The binder covers a groove on a PDZ domain-containing protein from Schistosoma, with a helix along one side, a short strand along the other and a glycine-rich loop at one end. The binder is a nanobody, and residues are numbered sequentially along each chain rather than by an antibody scheme. All structures and changes in binding described here are computed, and none has been measured.

Target sequence: MPRKYYARLCTLQKWENYSGYGFSLQATKGKVGHYISEVDQQSPAFAAGLRDGDYVVEVNGVNIVPNQHQEVVQCILKNPSKVSLLVLDPESKAYFENNSINVSKFMVDIEKVYCPAVNPFTSGQKVNGHNELGHNSI

Starting nanobody: QVQLQESGGGLVQAGGSLRLSCAASGSDVSLAITTWYRQAPGKQREWVATMDVGGDTNYASSVEGRFTLSRDNAKNTVYLQMNSLKPEDTAVYYCNLEDLRGDYWGQGTQVTVSS

This is the structural model for those sequences.
Amino acid sequence: MPRKYYARLCTLQKWENYSGYGFSLQATKGKVGHYISEVDQQSPAFAAGLRDGDYVVEVNGVNIVPNQHQEVVQCILKNPSKVSLLVLDPESKAYFENNSINVSKFMVDIEKVYCPAVNPFTSGQKVNGHNELGHNSI
Amino acid sequence: QVQLQESGGGLVQAGGSLRLSCAASGSDVSLAITTWYRQAPGKQREWVATMDVGGDTNYASSVEGRFTLSRDNAKNTVYLQMNSLKPEDTAVYYCNLEDLRGDYWGQGTQVTVSS
Repeated sequence: MPRKYYARLCTLQKWENYSGYGFSLQATKGKVGHYISEVDQQSPAFAAGLRDGDYVVEVNGVNIVPNQHQEVVQCILKNPSKVSLLVLDPESKAYFENNSINVSKFMVDIEKVYCPAVNPFTSGQKVNGHNELGHNSI
Repeated sequence: QVQLQESGGGLVQAGGSLRLSCAASGSDVSLAITTWYRQAPGKQREWVATMDVGGDTNYASSVEGRFTLSRDNAKNTVYLQMNSLKPEDTAVYYCNLEDLRGDYWGQGTQVTVSS
């Protein structure tokens, strides 16, 4: 049986014909921690397996849970072309917290998902979601 | 939706100054990388200056010491102060803003430096 609770390492890379990564980051009011939101369909974030509500533990192998929002955004944007995010869906976050399990890049139960180097949505491949409708650059 | 409104361009004599503004809506300049580019007629677009998310600035060697980036978070605006202008600074200047969601461009503002 596949394990019900696990971390995911989502590796995003930018595509020449797509603007940005296609997600938003939300801070938890009054608490440390950040969540993924507004994942655009057919984006690098979507292709890397990010989902709305994912909790961000690490950016590029560095724990960022205690960091302020601007600091986390700076870490994500530091490399202009790619980023790896270690994330937990809400159910997995609750499970690991309730069982006092530390989540890091060293866990054996990490699902690794890689965004393709070339945008698969513009070469005739059809995957769920929008192409450029939500956040087109001018 | 993100929009960038550039302003502050115009005609100025060599040695003069201009301040360009890039006012953003739909994206927070304090959570974005802001870059100015310029393009003279018949030339490729060239990088001028970048301010990272944390506010650190970097400049092309052709403008370092003469141009200064700054940011006013309350007005959600980035500024390019251009001093000691030269005729070779004549170009359309473009503001680029990159946040987590995307990469956005303004329409450009013309700077013309007369000798």

The nanobody's CDR1 and CDR2 lie against the target helix, which runs from H69 to L77, while CDR3 reaches into the groove. Each variant is made from the working design, the best one up to that point, and is compared with it.

Consider R101->S in CDR3. The arginine rests on the target's F23, hydrogen bonds to S24 and the E38 backbone, and forms salt bridges with E38 and D40. Relative to the starting design, predicted affinity is sharply lowered. The variant cannot be placed reliably on the target, probably because serine has neither the reach nor the charge to engage this acidic patch.

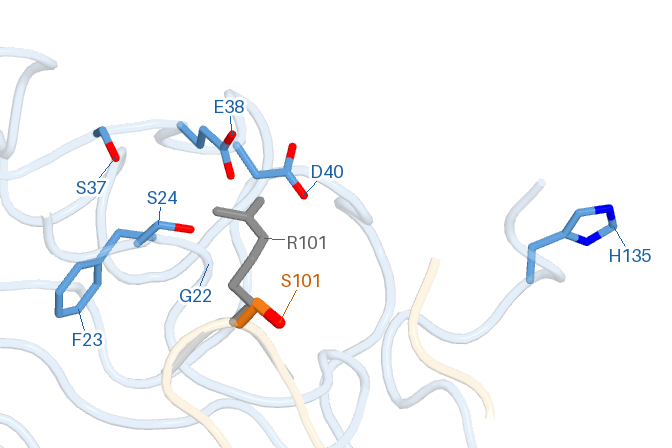
R101->S near the target's F23, S24, E38 and D40, with the old side chain in gray, the new one in orange and target residues in blue. The close-ups each come from a single predicted structure, whose polar contacts are dashed; a bond that most other predictions lack is treated as absent in the text.

L100->N replaces a CDR3 leucine that sits among the target's F23, V73, I76 and L77 and shares a backbone hydrogen bond with Y21. For this variant, predicted binding deteriorates greatly. No dependable binding mode emerges. Asparagine is close to leucine in size, but its amide would likely be buried in a hydrophobic pocket without good partners.

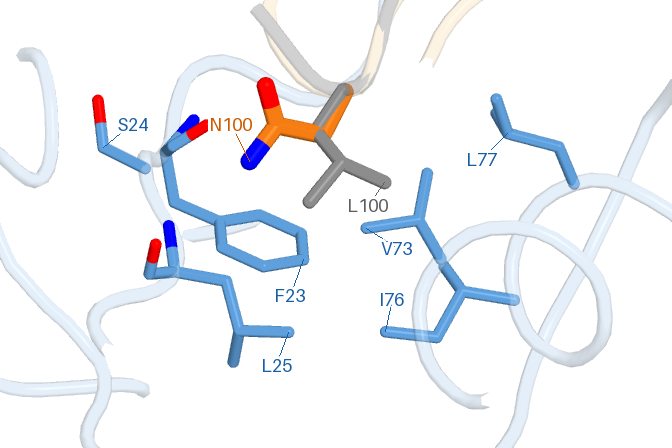
L100->N, overlaid on the earlier design's pose, with the target's F23, V73, I76 and L77.

L31->Y changes a CDR1 leucine lying against H69, Q70 and V73 of the target helix. Per the model, binding moves downward. Tyrosine still meets H69 and Q70 but no longer V73, and its large, flat ring may fit this surface less well than leucine does.

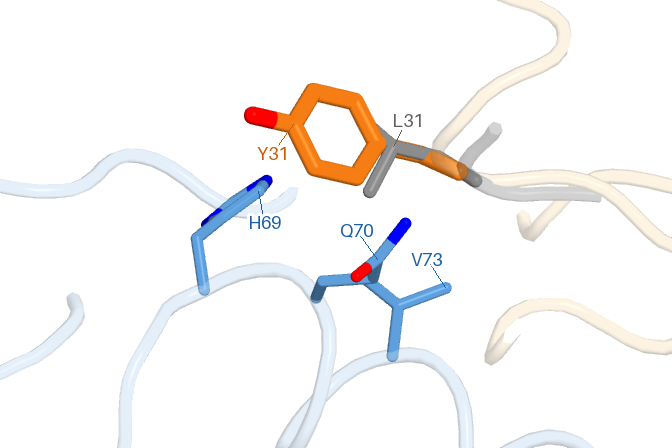
L31->Y beside the target's H69, Q70 and V73.

V53->A shortens a CDR2 valine that contacts the target's Q70, V73 and Q74 and hydrogen bonds to Q70 through its backbone. Placed in the working design, it shifts predicted binding very unfavorably. The modelled complex becomes uncertain, which suggests that the valine's methyl groups help seat CDR2 on the helix.

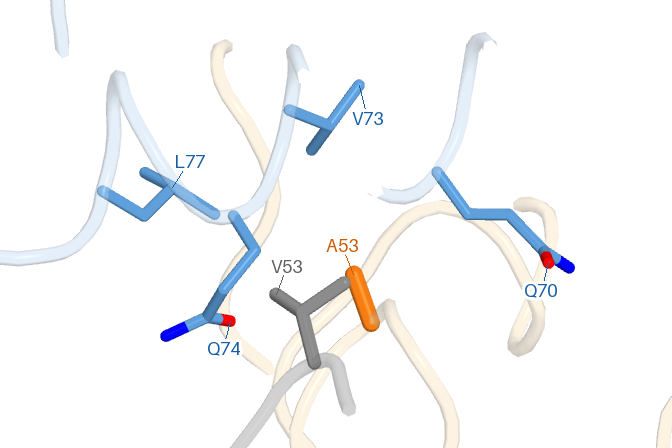
V53->A with the target's Q70, V73, Q74 and L77.

The next variant combines L31->P with G102->S. The leucine touches the target's H69, Q70 and V73, and the glycine only grazes S19 and G20. The expectation is that the pair weakens binding. Both new residues keep the same neighbors, and the binder's D103 gains a hydrogen bond to S19, but the binder's S30 loses its backbone bond to Q70. Proline may constrain CDR1 awkwardly, although the two mutations cannot be judged separately.

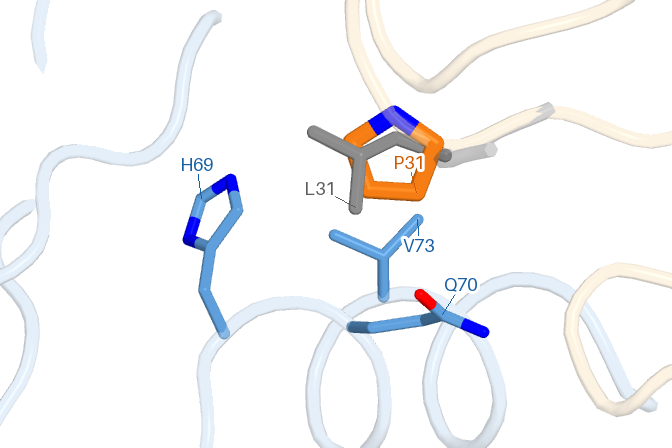
L31->P against the target's H69, Q70 and V73.

Consider V53->L, which lengthens the side chain facing the target's Q70, V73 and Q74. Computed affinity falls far below that of the working design, and the variant finds no convincing placement. Since alanine also fares badly, the site seems to need valine's size and shape as well as its hydrophobicity.

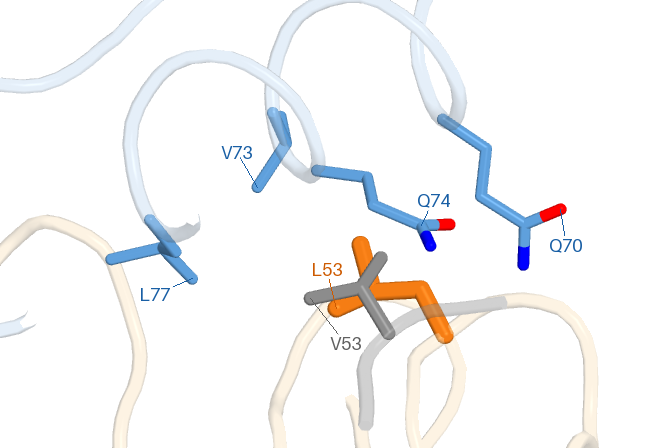
V53->L with the target's Q70, V73, Q74 and L77.

L31->V and L100->W together alter the leucine beside the target's H69, Q70 and V73 and the leucine in the pocket of F23, V73, I76 and L77. For this variant, binding is predicted to deteriorate severely. There is no trustworthy pose to inspect. Tryptophan is plausibly too bulky for the pocket, but the valine may contribute to the loss.

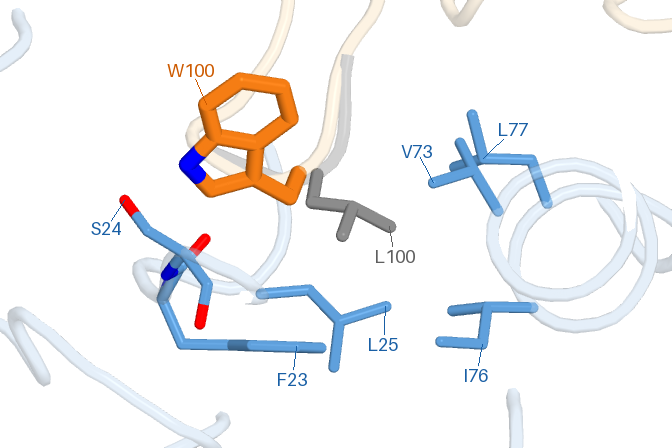
L100->W, overlaid on the earlier design's pose, among the target's F23, V73, I76 and L77.

G54->T adds a side chain in CDR2, where glycine just brushes the target's Q74. Per the model, binding moves upward, and this becomes the working design. Threonine lies against E71 and Q74, and the binder's R101 gains a hydrogen bond to the F23 backbone. Meanwhile the binder's L31 loses touch with V73, and V53 gives up its backbone bond to Q70. A small, partly polar side chain probably suits this exposed face of the helix, covering surface that glycine leaves open.

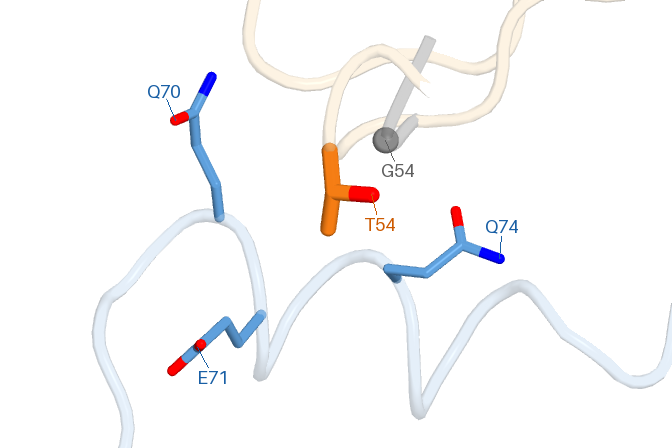
G54->T beside the target's Q70, E71 and Q74.

T54->Y is paired with L100->I, changing the new threonine on the target's E71 and Q74 and the leucine among F23, V73, I76 and L77. In the working design, the pair shifts computed binding strongly for the worse. The binder's position is no longer well defined. Either the bulk of tyrosine or the different branching of isoleucine could be responsible, and this variant does not tell them apart.

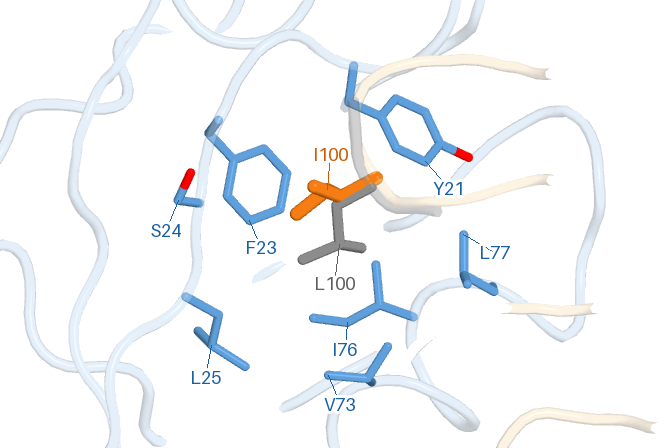
L100->I, overlaid on the earlier design's pose, with the target's Y21, F23, V73, I76 and L77.

D103->I replaces a CDR3 aspartate whose contact with the target is a backbone hydrogen bond to S19. The prediction is that it strengthens binding, so it joins T54 in the working design. Isoleucine keeps the bond to S19. The binder's L100 adds a backbone bond with G22, while R101 loses its bond to the F23 backbone. The new side chain makes no evident contact itself, so the benefit may be indirect, with a β-branched residue helping CDR3 settle against the target loop.

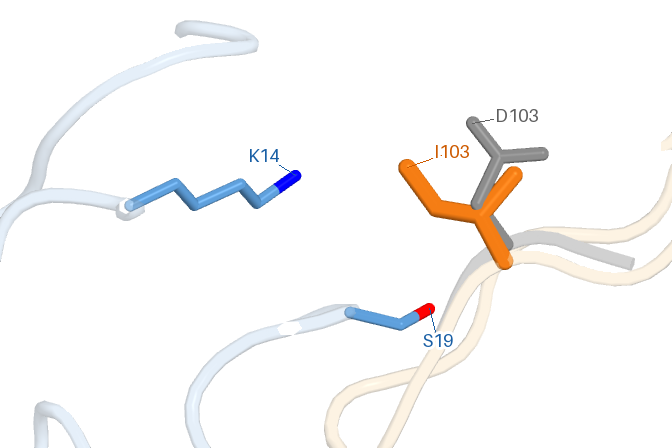
D103->I near the target's K14 and S19.

Consider L100->G, which removes the side chain held by the target's F23, V73, I76 and L77 from a residue whose backbone now pairs with Y21 and G22. Predicted affinity is greatly lowered, and no credible complex forms in the model. Glycine could in principle make the same backbone bonds, but it would leave the pocket empty and the loop more flexible.

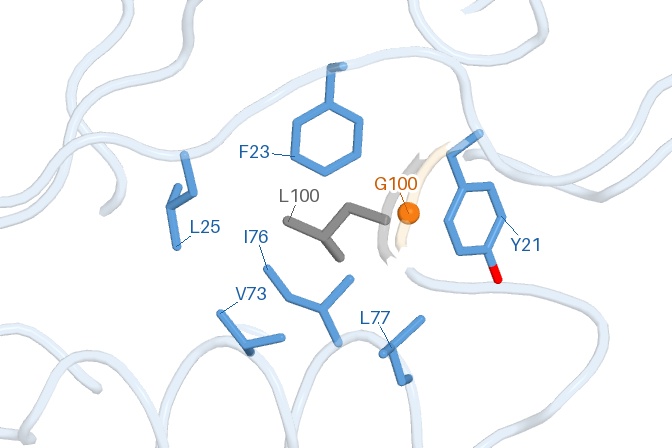
L100->G, overlaid on the earlier design's pose, with the target's Y21, F23, V73, I76 and L77.

L31->I changes the branching of a side chain that now touches the target's H69 and Q70. For this variant, modelled binding deteriorates. Isoleucine reaches V73 but leaves both H69 and Q70. Contact with V73 thus appears insufficient, and leucine's particular fit at the start of the helix may be what counts.

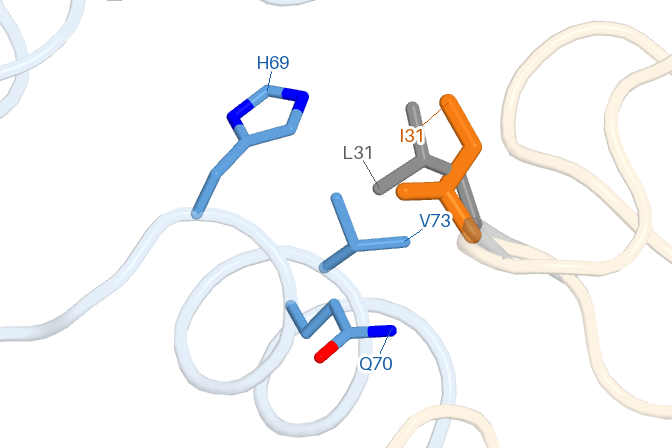
L31->I beside the target's H69, Q70 and V73.

D52->N and R101->K arrive together. The CDR2 aspartate leans on the target's Q74, while the arginine at this stage contacts F23, hydrogen bonds to S24 and the E38 backbone, and forms a salt bridge with D40. Per the model, binding moves upward, and both mutations are carried forward. Asparagine stays on Q74, and the binder's T54 now also reaches Q70. Lysine gives up S24 but keeps the E38 bond and the D40 salt bridge, lies along G22, F23 and D40, and pairs its backbone with G22 and F23. Closer backbone pairing could explain the gain, as could removing a negative charge from beside a helix that carries E71. Neither mutation is tested alone.

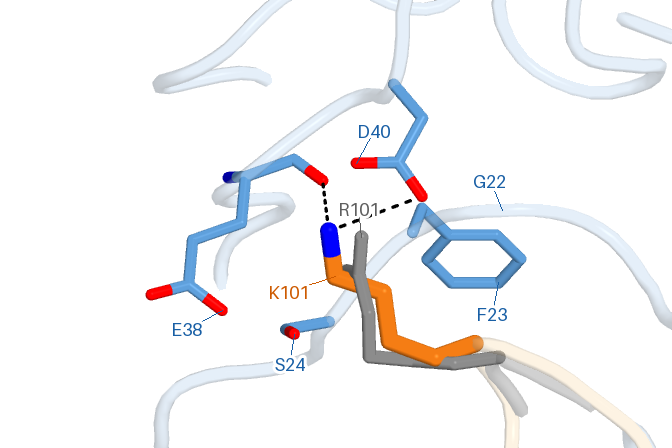
R101->K with the target's G22, F23, S24, E38 and D40.

S30->R puts a long, charged side chain on a CDR1 residue that hydrogen bonds to the target's Q70 through its backbone. Placed in the working design, it shifts predicted binding very unfavorably. The bond to Q70 survives, and the contacts do not explain the loss.

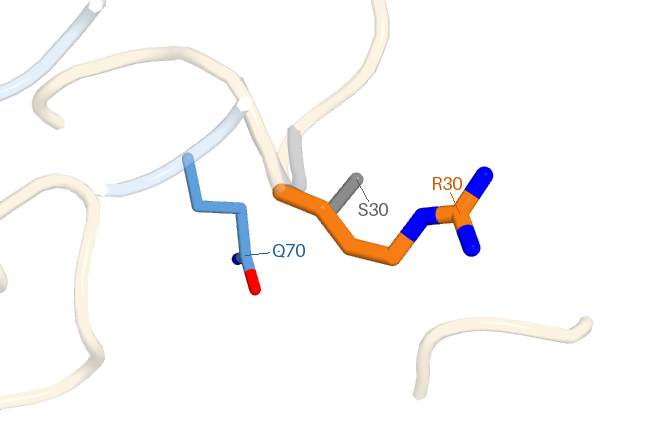
S30->R next to the target's Q70.

K101->P and I103->V change the lysine that engages the target's G22, F23, E38 and D40 and the isoleucine whose backbone bonds to S19. The expectation is that they weaken binding greatly. The binder shifts on the target. Proline retains a backbone bond with G22 and touches F23, but loses the F23 backbone bond and the links to E38 and D40, while valine only skims S19 and G20. Proline, with no charge and no backbone NH, is the likelier cause, though it is not isolated here.

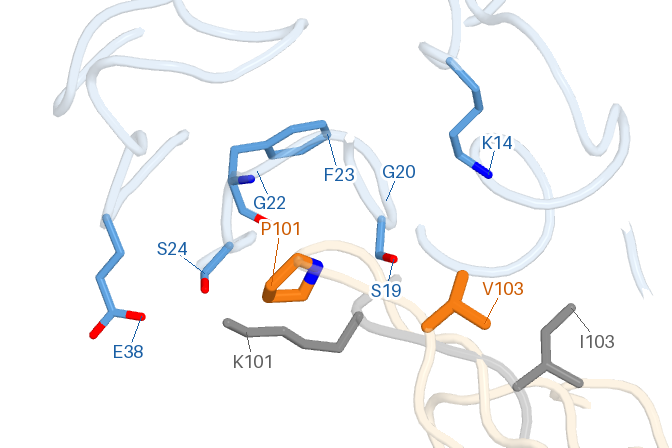
K101->P and I103->V with the target's S19, G20, G22, F23 and E38.

Consider V53->L again, now with N52 and T54 on either side. The valine contacts the target's Q70, V73 and Q74, and its backbone bonds to Q74. Relative to the working design, computed affinity is much lowered. Leucine touches the same residues, but the backbone bond switches to Q70, and the binder's T54 comes away from Q70 and E71. The longer side chain seems to displace its neighbor from the helix.

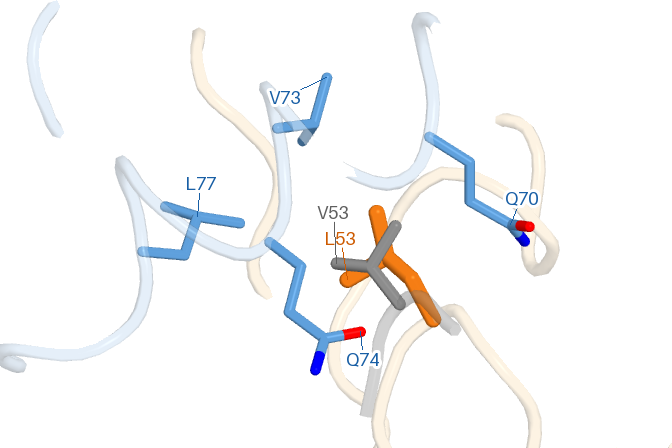
V53->L against the target's Q70, V73, Q74 and L77.

L100->I, this time alone, replaces the leucine that sits among the target's F23, V73, I76 and L77 and pairs its backbone with Y21 and G22. For this variant, predicted binding deteriorates steeply. Isoleucine keeps the hydrophobic neighbors and even adds L25, but loses the G22 bond. The binder's T54 also loses contact with E71, and K101 no longer lies against D40. Branching next to the backbone probably changes how CDR3 sits, so touching more of the pocket does not mean a better fit.

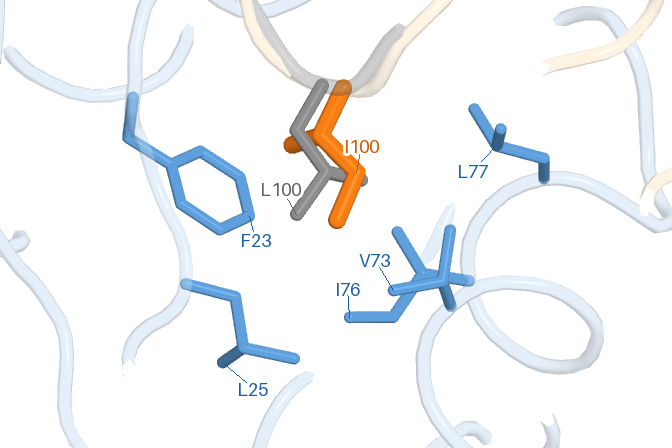
L100->I among the target's F23, L25, V73, I76 and L77.

The best design overall carries D52->N, G54->T, R101->K and D103->I. It is predicted to bind far better than the starting nanobody, and its interface is modelled with confidence.

Final nanobody: QVQLQESGGGLVQAGGSLRLSCAASGSDVSLAITTWYRQAPGKQREWVATMNVTGDTNYASSVEGRFTLSRDNAKNTVYLQMNSLKPEDTAVYYCNLEDLKGIYWGQGTQVTVSS

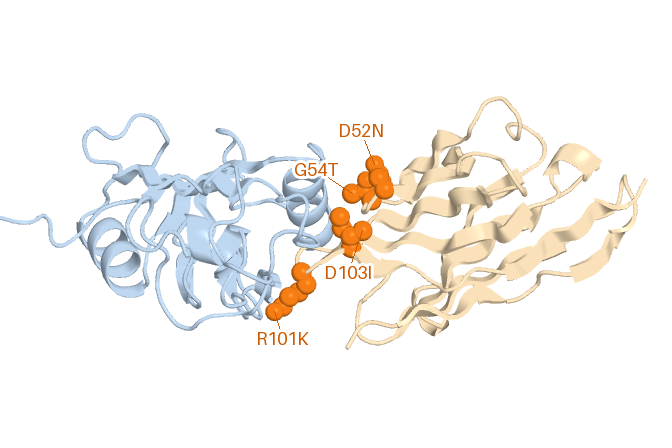
The final complex, with the target in pale blue, the binder in pale orange and the side chains that differ from the start as orange spheres.

The predictions favor a binder whose CDR3 pairs its backbone with the target's Y21, G22 and F23 and places leucine at position 100 in the pocket of F23, V73, I76 and L77. Position 101 wants a long, positively charged side chain directed toward E38 and D40, lysine in the best design, and isoleucine is preferred to aspartate at 103. Along the target helix, they favor leucine at binder position 31, valine at 53 and threonine over glycine at 54, with asparagine at 52 supported only in combination with K101. The binder's I33 on L77 and its E98 salt bridge with K14 are present at both start and finish but remain untested. The changes to avoid are polar, absent or β-branched side chains at 100, a smaller or larger residue at 53, loss of the charge at 101, tyrosine or isoleucine at 31, and arginine at 30. Proline at 31 or 101 and aromatics at 54 or 100 also look unfavorable, although each appears only alongside another mutation.